Client: Which surface of the target does the binder cover?

Consultant: A largely helical face of a rosid terpene synthase N-terminal domain-containing protein, where hydrophobic side chains lie among charged ones. All structures and binding outcomes here are computed, not measured.

Client: These are the sequences.

Target: MKFCYHMIDAIQRLGIDYHFHGEIEVVLQRLHTKFNTLSDCHNNLYELAVGFRLLRQEGYYVSADVFNNLKDTEGKLQEKLSEDIKGLMGLYEASQLCIKGEDILEEIGNFSSQLLNAWNTHNDHSQARIVRNTLGHPHHKSLARFMAKSFLSDFQGTDGWVNVFRELAKMDFNVVKSIHQKEMLQVSK

Starting three-helix minibinder: MFFDDDDFFRRRGFSRRTLRRLLRDIREIIRLLSELLRALGRDDRDRFDRIERRVIRFYRRIVR

This is the structural model for those sequences.
């Protein structure tokens, strides 16, 4: 299941998803039917958060109650979550899809942003830049690229998936840029 | 020919063949993901494992 979340997220953030609308729709439909029972979602904070966001962004209802398992027996978000910066970034982005009355998403948003800000004040390396981008610009491609690289290293692979997606995104951007330049010239006449 | 797509892509550092390859490869990855989810939904662990190995082999092939 790791493949589904990281790859779909990266494709969408890079703006190349319109080439694969039908194929992505099938993936998300099947993900939705199994989301509440997927053990990977409950055992990996980032995958839970990304899966929730991907489904809601596509119009599939997913109850915010899926995050209730992050609370301890006293109803507070577990302190151990503070050690998972990648998961906190996922939680922060998921919380931006809050609907009125969803208190758990507001709690997660406040919790994650406070911890990520605190982490940033003590760190000044490349990860800190990704965290700052996520806080300022939810859904920025830098987070998806970072998570995809972390995932791909588990296969002793390379940045191959990320590079394949980036190659298409570069070619697609140059085609779109050329079209926009022609349109700008046409409007100015 | 009025505007040759191959000529356009060559002048900008692409080729139409590379674009077609990327589209084909990415579409196949997404299709394999949908097959993984179908195997998961049918609780078919053996099929899931076979498809997961295909994804890994496909990945290694496209990064060469």
């Amino acid at each position: 299941m790791k493949f589904c979340y990281h790859m779909i997220d990266a494709i969408q953030r890079l703006g190349i998803d319109y080439h694969f609308h039908g194929e992505i729709e099938v993936v998300l439909q099947r993900l939705h039917t199994k989301f509440n029972t997927l053990s990977d979602c409950h055992n990996n904070l980032y995958e839970l958060a990304v899966g929730f966001r991907l489904l809601r962004q596509e119009g599939y209802y997913v109850s915010a109650d899926v995050f209730n398992n992050l609370k301890d027996t006293e109803g507070k978000l577990q302190e151990k979550l503070s050690e998972d910066i990648k998961g906190l970034m996922g939680l922060y982005e998921a919380s931006q899809l809050c609907i009125k009355g969803e208190d758990i998403l507001e709690e997660i948003g406040n919790f994650s942003s406070q911890l990520l800000n605190a982490w940033n004040t003590h760190n000044d390396h490349s990860q800190a830049r990704i965290v700052r981008n996520t806080l300022g610009h939810p859904h920025h491609k830098s987070l998806a690229r970072f998570m995809a690289k972390s995932f791909l290293s588990d296969f002793q692979g390379t940045d191959g998936w990320v590079n394949v997606f980036r190659e298409l995104a570069k070619m697609d951007f140059n085609v779109v840029k050329s079209i926009h330049q022609k349109e700008m010239l046409q409007v100015s006449k | 020919m009025f505007f040759d797509d191959d000529d356009f892509f060559r002048r900008r550092g692409f080729s139409r063949r590379t674009l077609r390859r990327l589209l084909r490869d990415i579409r196949e990855i997404i299709r394999l993901l949908s097959e993984l989810l179908r195997a998961l939904g049918r609780d078919d662990r053996d099929r899931f494992d076979r498809i997961e190995r295909r994804v890994i082999r496909f990945y290694r092939r496209i990064v060469r």

The first mutant is S34A+Y59L. Binder S34 touches target V27 and makes a backbone hydrogen bond to R30, while binder Y59 rests on G157, G160 and W161. Good or bad for predicted binding?

Consultant: Bad, by prediction. The binder adopts another pose, with A34 at target F20 and L59 at target V164. Either edit could be responsible.

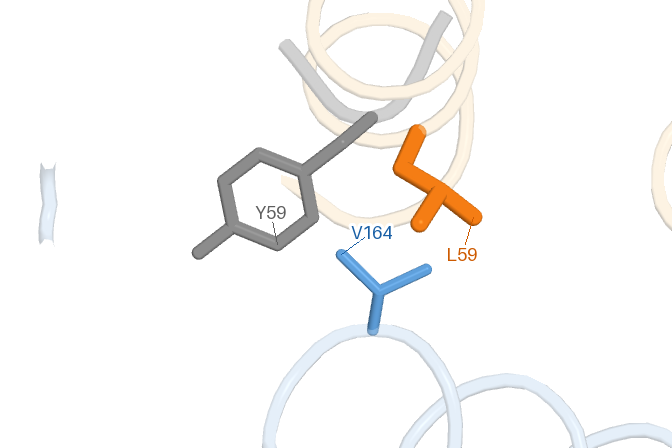
Y59L near target V164, with the old binder overlaid on the new pose; old side chains are gray, new ones orange and target residues blue. The close-ups each come from a single predicted structure, whose polar contacts are dashed; the text goes by what most predictions agree on, which may be fewer bonds.

Client: Is the binder predicted to bind better with Y59F+V63I? Like Y59, its V63 touches target G160.

Consultant: No, it is predicted to be far worse. The pose changes again: F59 meets target V164 and E167, and I63 finds no lasting partner. The glycine patch may need the original pair's shape.

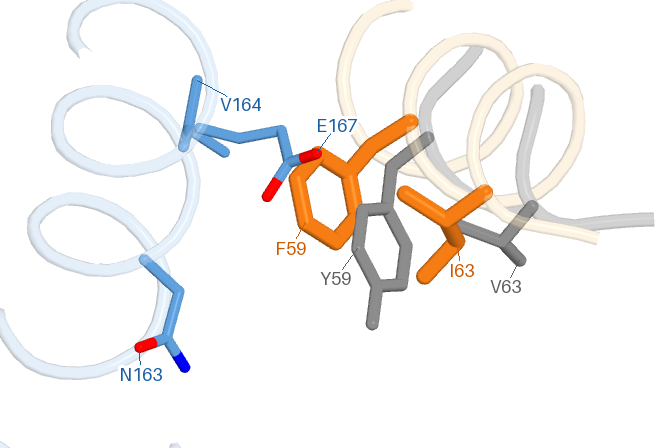
Y59F+V63I with target N163, V164 and E167, the old binder overlaid on the new pose.

Client: Is computed binding gained or reduced with L33K? That leucine, in the middle helix, sits against target F3, C4 and M7.

Consultant: Greatly reduced in the model, which cannot place the binder with confidence. Burying a charge among those nonpolar side chains is probably too costly.

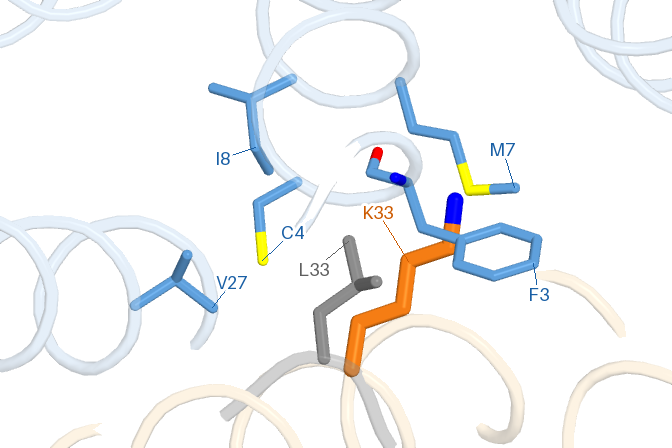
L33K overlaid on the earlier pose, with target F3, C4, M7, I8 and V27.

Client: What about S34A alone, at the serine beside target V27 and R30? Good or bad?

Consultant: Good, the prediction says, and it becomes the best design so far. A34 keeps the backbone hydrogen bond to target R30 and adds no contact, so the gain may reflect alanine's preference for helices. This also points to Y59L as the first mutant's problem.

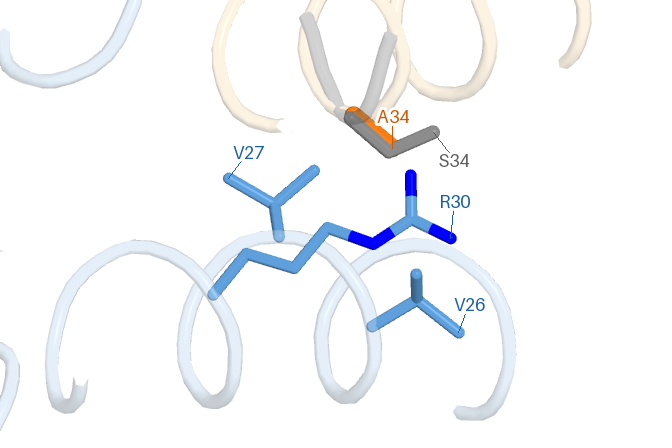
S34A with target V26, V27 and R30.

Client: Is adding L19F+L33M expected to improve binding? Binder L19 touches only target M171, and L33 touches F3, C4 and M7.

Consultant: Yes, predicted binding improves, and both edits are carried forward. F19 spans target L168, M171 and D172, while M33 keeps the leucine's partners and reaches I8. Binder I29 and F58 also gain target F3 and W161, respectively. Fuller hydrophobic packing is a plausible reason, though neither edit can be credited alone.

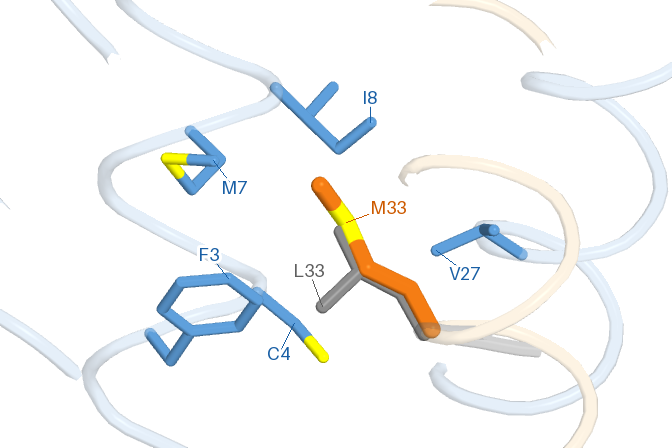
L33M with target F3, C4, M7, I8 and V27.

Client: Is modelled binding gained or reduced with F8G? This first-helix ring now lies against target N174.

Consultant: Neither; it is essentially unchanged in the prediction, so F8 stays. Glycine only grazes target S178, suggesting that the ring's contact with this polar edge is worth little.

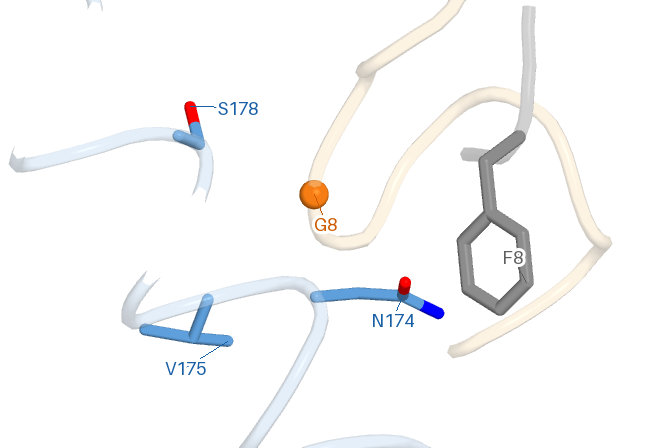
F8G with target N174, V175 and S178, the old binder overlaid on the new pose.

Client: Good or bad: D5E+S15A+L22Y? In the binder's loops, D5 brushes target Q181 and S15 has no regular partner. Binder L22 lies on E167 and L168.

Consultant: Computed to be bad. The binder sits differently, with Y22 against target M171, N174 and V175 and hydrogen-bonded to N174. E5 and A15 make no stable contact. Tyrosine may be too bulky for the leucine's place, but its effect isn't isolated.

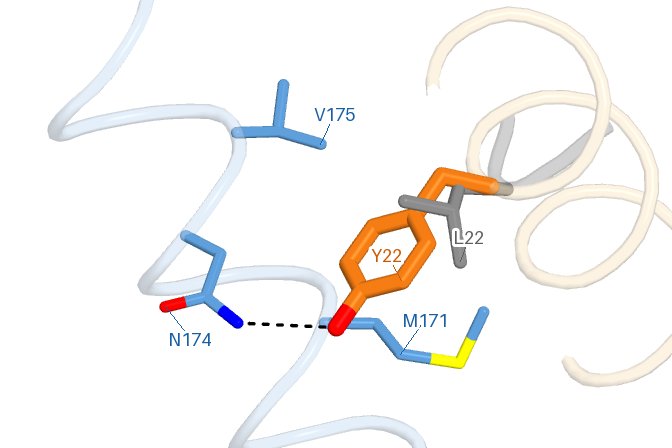
L22Y with target M171, N174 and V175, the old binder overlaid on the new pose.

Client: Is predicted binding better with F3E+R27V+I30H? The binder's F3 has no consistent contact. Its R27 lies on target F20, forms a salt bridge with E23 and hydrogen-bonds to the H19 backbone. Its I30 nestles among I11, F20, E23 and I24.

Consultant: No, the model makes it far worse, and no reliable pose emerges. Valine cannot supply arginine's polar bonds, and histidine brings polarity into a mostly greasy pocket; either could be enough.

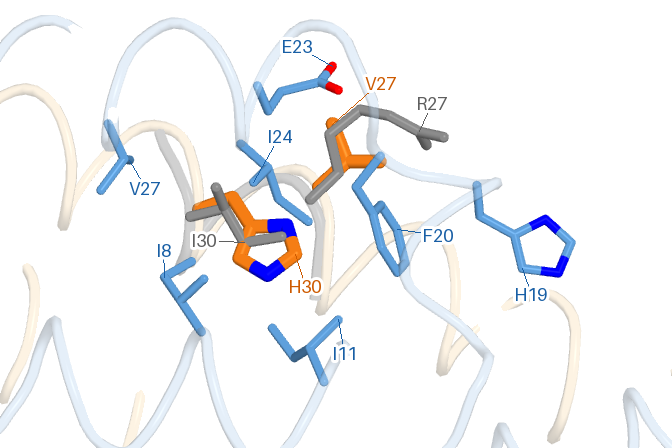
R27V+I30H overlaid on the earlier pose, with target I11, H19, F20, E23 and I24 among the residues drawn.

Client: Gained or reduced with L23K? The leucine contacts target H19, F20 and L168.

Consultant: Neither; predicted binding holds about level, and the edit isn't kept. K23 loses target F20 but retains H19 and L168. Presumably its carbon chain stands in for leucine while the charge reaches water, an escape that position 33 may lack.

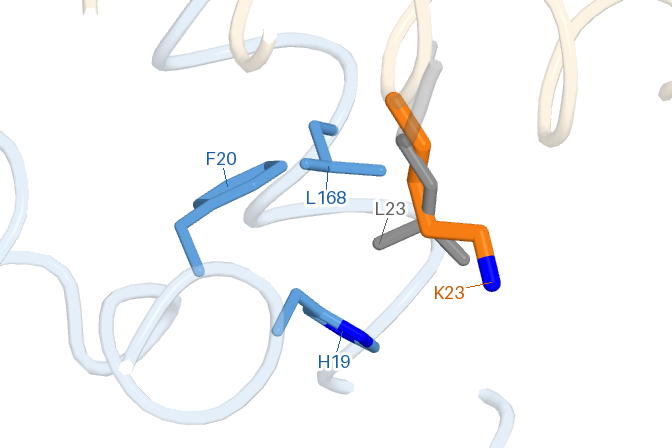
L23K with target H19, F20 and L168.

Client: Is A34R good or bad? The alanine has just its backbone hydrogen bond to target R30.

Consultant: Very bad, as modelled. R34 presses against target V26 and R30, binder R31 loses its salt bridge to target E23, and binder F19 loses D172. Extra bulk and a positive charge beside the target's arginine probably both hurt.

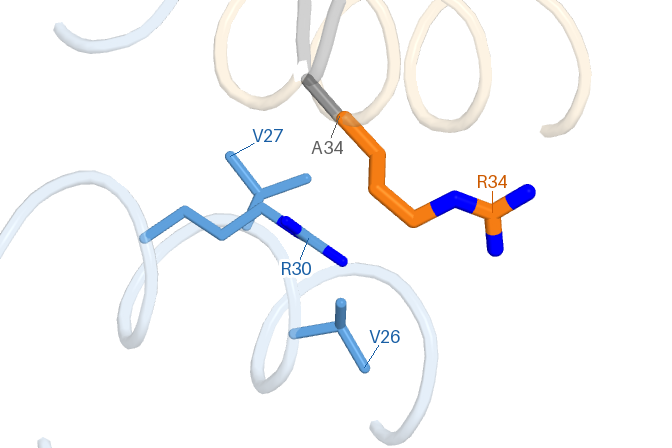
A34R with target V26, V27 and R30.

Client: Is I26V+R31E+L37Q predicted to bind better? Binder I26 sits among target F20, V164, F165 and L168, and binder R31 pairs with E23. Binder L37 touches the target's M1, C4, V27, R30 and L31.

Consultant: No, it is expected to be much worse. V26 no longer reaches target V164, and E31 puts a negative charge near target E23. Q37 hydrogen-bonds to the target's V27 backbone but loses M1, and binder I29 loses target F3. Repulsion and poorer hydrophobic packing may each contribute.

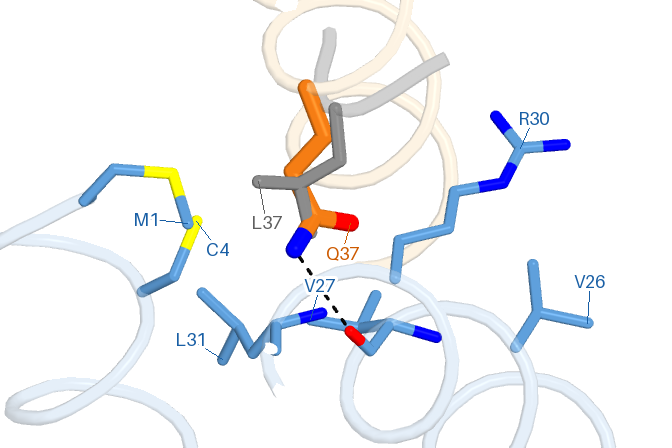
L37Q with target M1, C4, V26, V27, R30 and L31.

Client: Is computed binding gained or reduced with L23F+L40S+Y59L? Binder L23 touches target H19, F20 and L168, and L40 touches target M1. Y59 covers G157, G160 and W161, here with a hydrogen bond to the G160 backbone.

Consultant: Reduced, according to the prediction. F23 keeps the same partners, S40 merely skims target K34, and L59 retains only W161. Other contacts come and go along the middle helix. Uncovering the glycines is a likely cost, though all three edits are suspects.

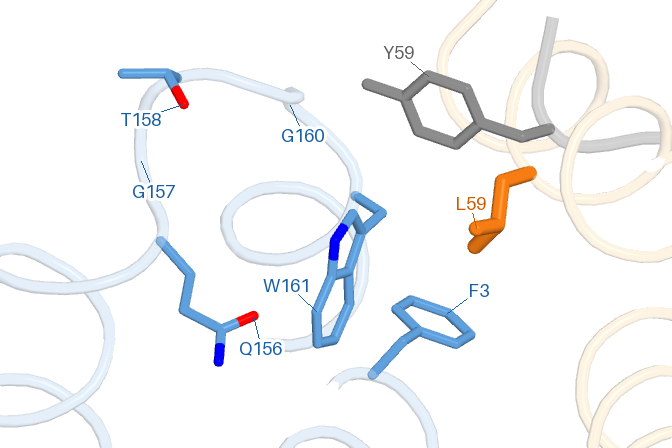
Y59L with target F3, Q156, G157, T158, G160 and W161.

Client: Good or bad: I29L+L37I+F58Y? Binder I29 and F58 both touch target W161, and I29 also meets target F3. L37 occupies its site around target C4, V27 and L31.

Consultant: Bad in the model. The pose shifts, taking L29 to target V164 and L168, and I37 to I11, F20, E23 and F165. Y58 has no firm contact, and binder T18 and L22 lose theirs. These edits are chemically mild, so exact shape probably matters.

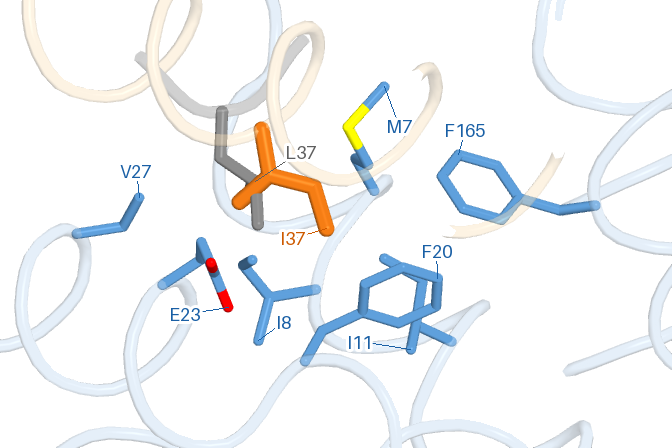
L37I with target I11, F20, E23 and F165 among the residues drawn, the old binder overlaid on the new pose.

Client: Is F3R+L40E expected to bind better? The binder's F3 has no settled partner, and its L40 rests on target M1.

Consultant: No, the computed binding is worse. R3 remains unengaged, and E40 leaves target M1 and scarcely reaches K34. Binder A34 gains contacts, while T18, L22 and I29 lose some. As with L40S, a polar replacement may give up useful hydrophobic cover, but neither edit appears alone.

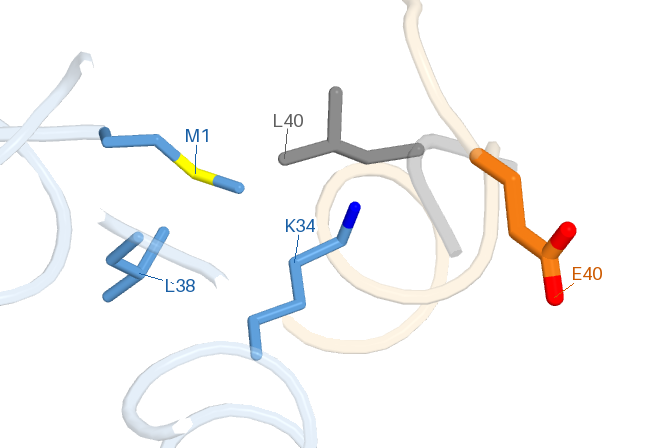
L40E with target M1, K34 and L38.

Client: Gained or reduced with D5Y? This loop aspartate only brushes target Q181.

Consultant: Neither; the prediction hardly moves, and D5 stays. Y5 settles on target V175, and the binder's F3 picks up S178 and I179, so added contacts need not bring a gain.

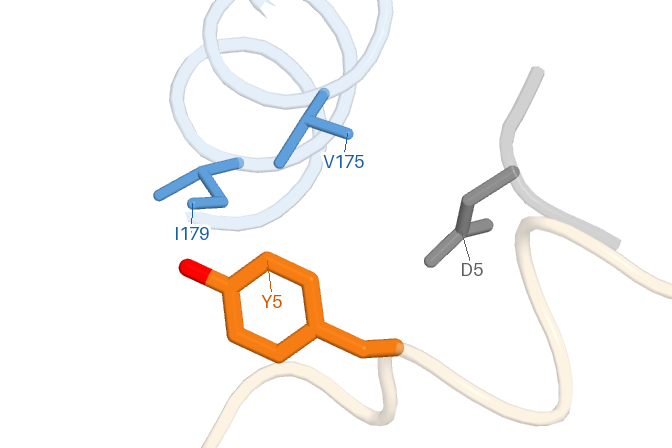
D5Y with target V175 and I179, the old binder overlaid on the new pose.

Client: Good or bad: R60N? This third-helix arginine hydrogen-bonds to target Q156.

Consultant: Neither good nor bad, by prediction, and it isn't adopted. N60 loses the bond, which may be worth little because water can replace it.

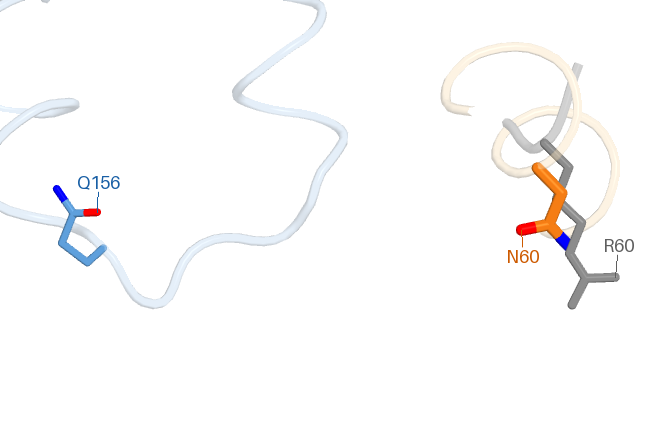
R60N with target Q156.

Client: Is modelled binding better with D4L+E35D+V55M? Binder D4 has no regular contact, E35 forms a salt bridge with target R30, and V55 touches target F3.

Consultant: Yes, it is predicted to be better, and all three are kept. L4 lands on target V175, D35 only grazes R30, and M55 stays on target F3. Binder F19 also reaches V175, amid some other gains and losses. New hydrophobic cover may help, but D5Y reaches V175 without benefit, so the contacts don't settle the cause.

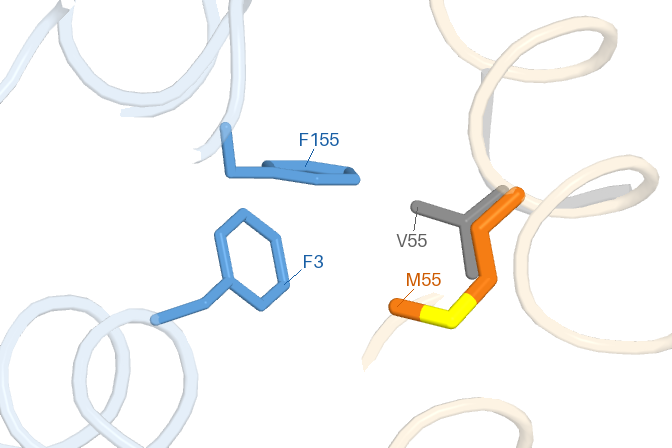
V55M with target F3 and F155.

Client: Which design is best overall?

Consultant: That one, carrying D4L+L19F+L33M+S34A+E35D+V55M. Its interface is modelled with confidence, and it is predicted to bind far better than the start.

Final binder: MFFLDDDFFRRRGFSRRTFRRLLRDIREIIRLMADLLRALGRDDRDRFDRIERRMIRFYRRIVR

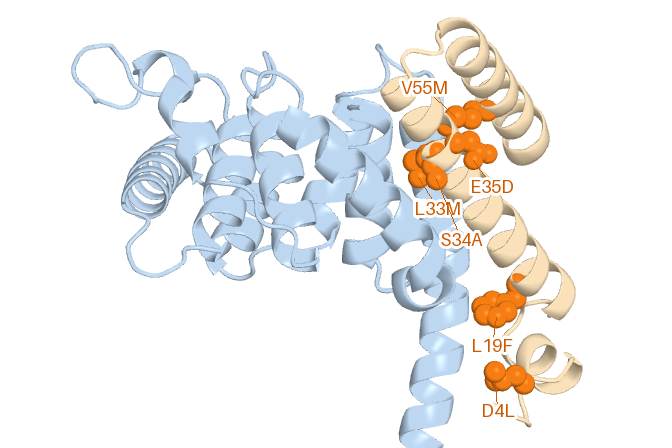
The final complex, with the target pale blue, the binder pale orange and side chains that differ from the start as orange spheres.

Client: So what does this target want from a binder?

Consultant: The predictions favor a middle helix with a closely fitted hydrophobic face. Binder F19, L22 and I26 cover the region around target L168, I30 fills the pocket by I11 and F20, and M33 and L37 cover the patch around C4. Position 34 does best with alanine among the residues tried. Binder R27 and R31 complement target E23, while L40 covers target M1 and Y59 lies over G157, G160 and W161. Much of this rests on combined edits, so individual contributions remain uncertain.

Single edits at binder positions 5, 8, 23 and 60 make little predicted difference. The clearest things to avoid are lysine at 33 and arginine at 34. More tentatively, the predictions disfavor polar residues at 30, 37 and 40, removing the positive charges facing target E23, and replacing the tyrosine at 59.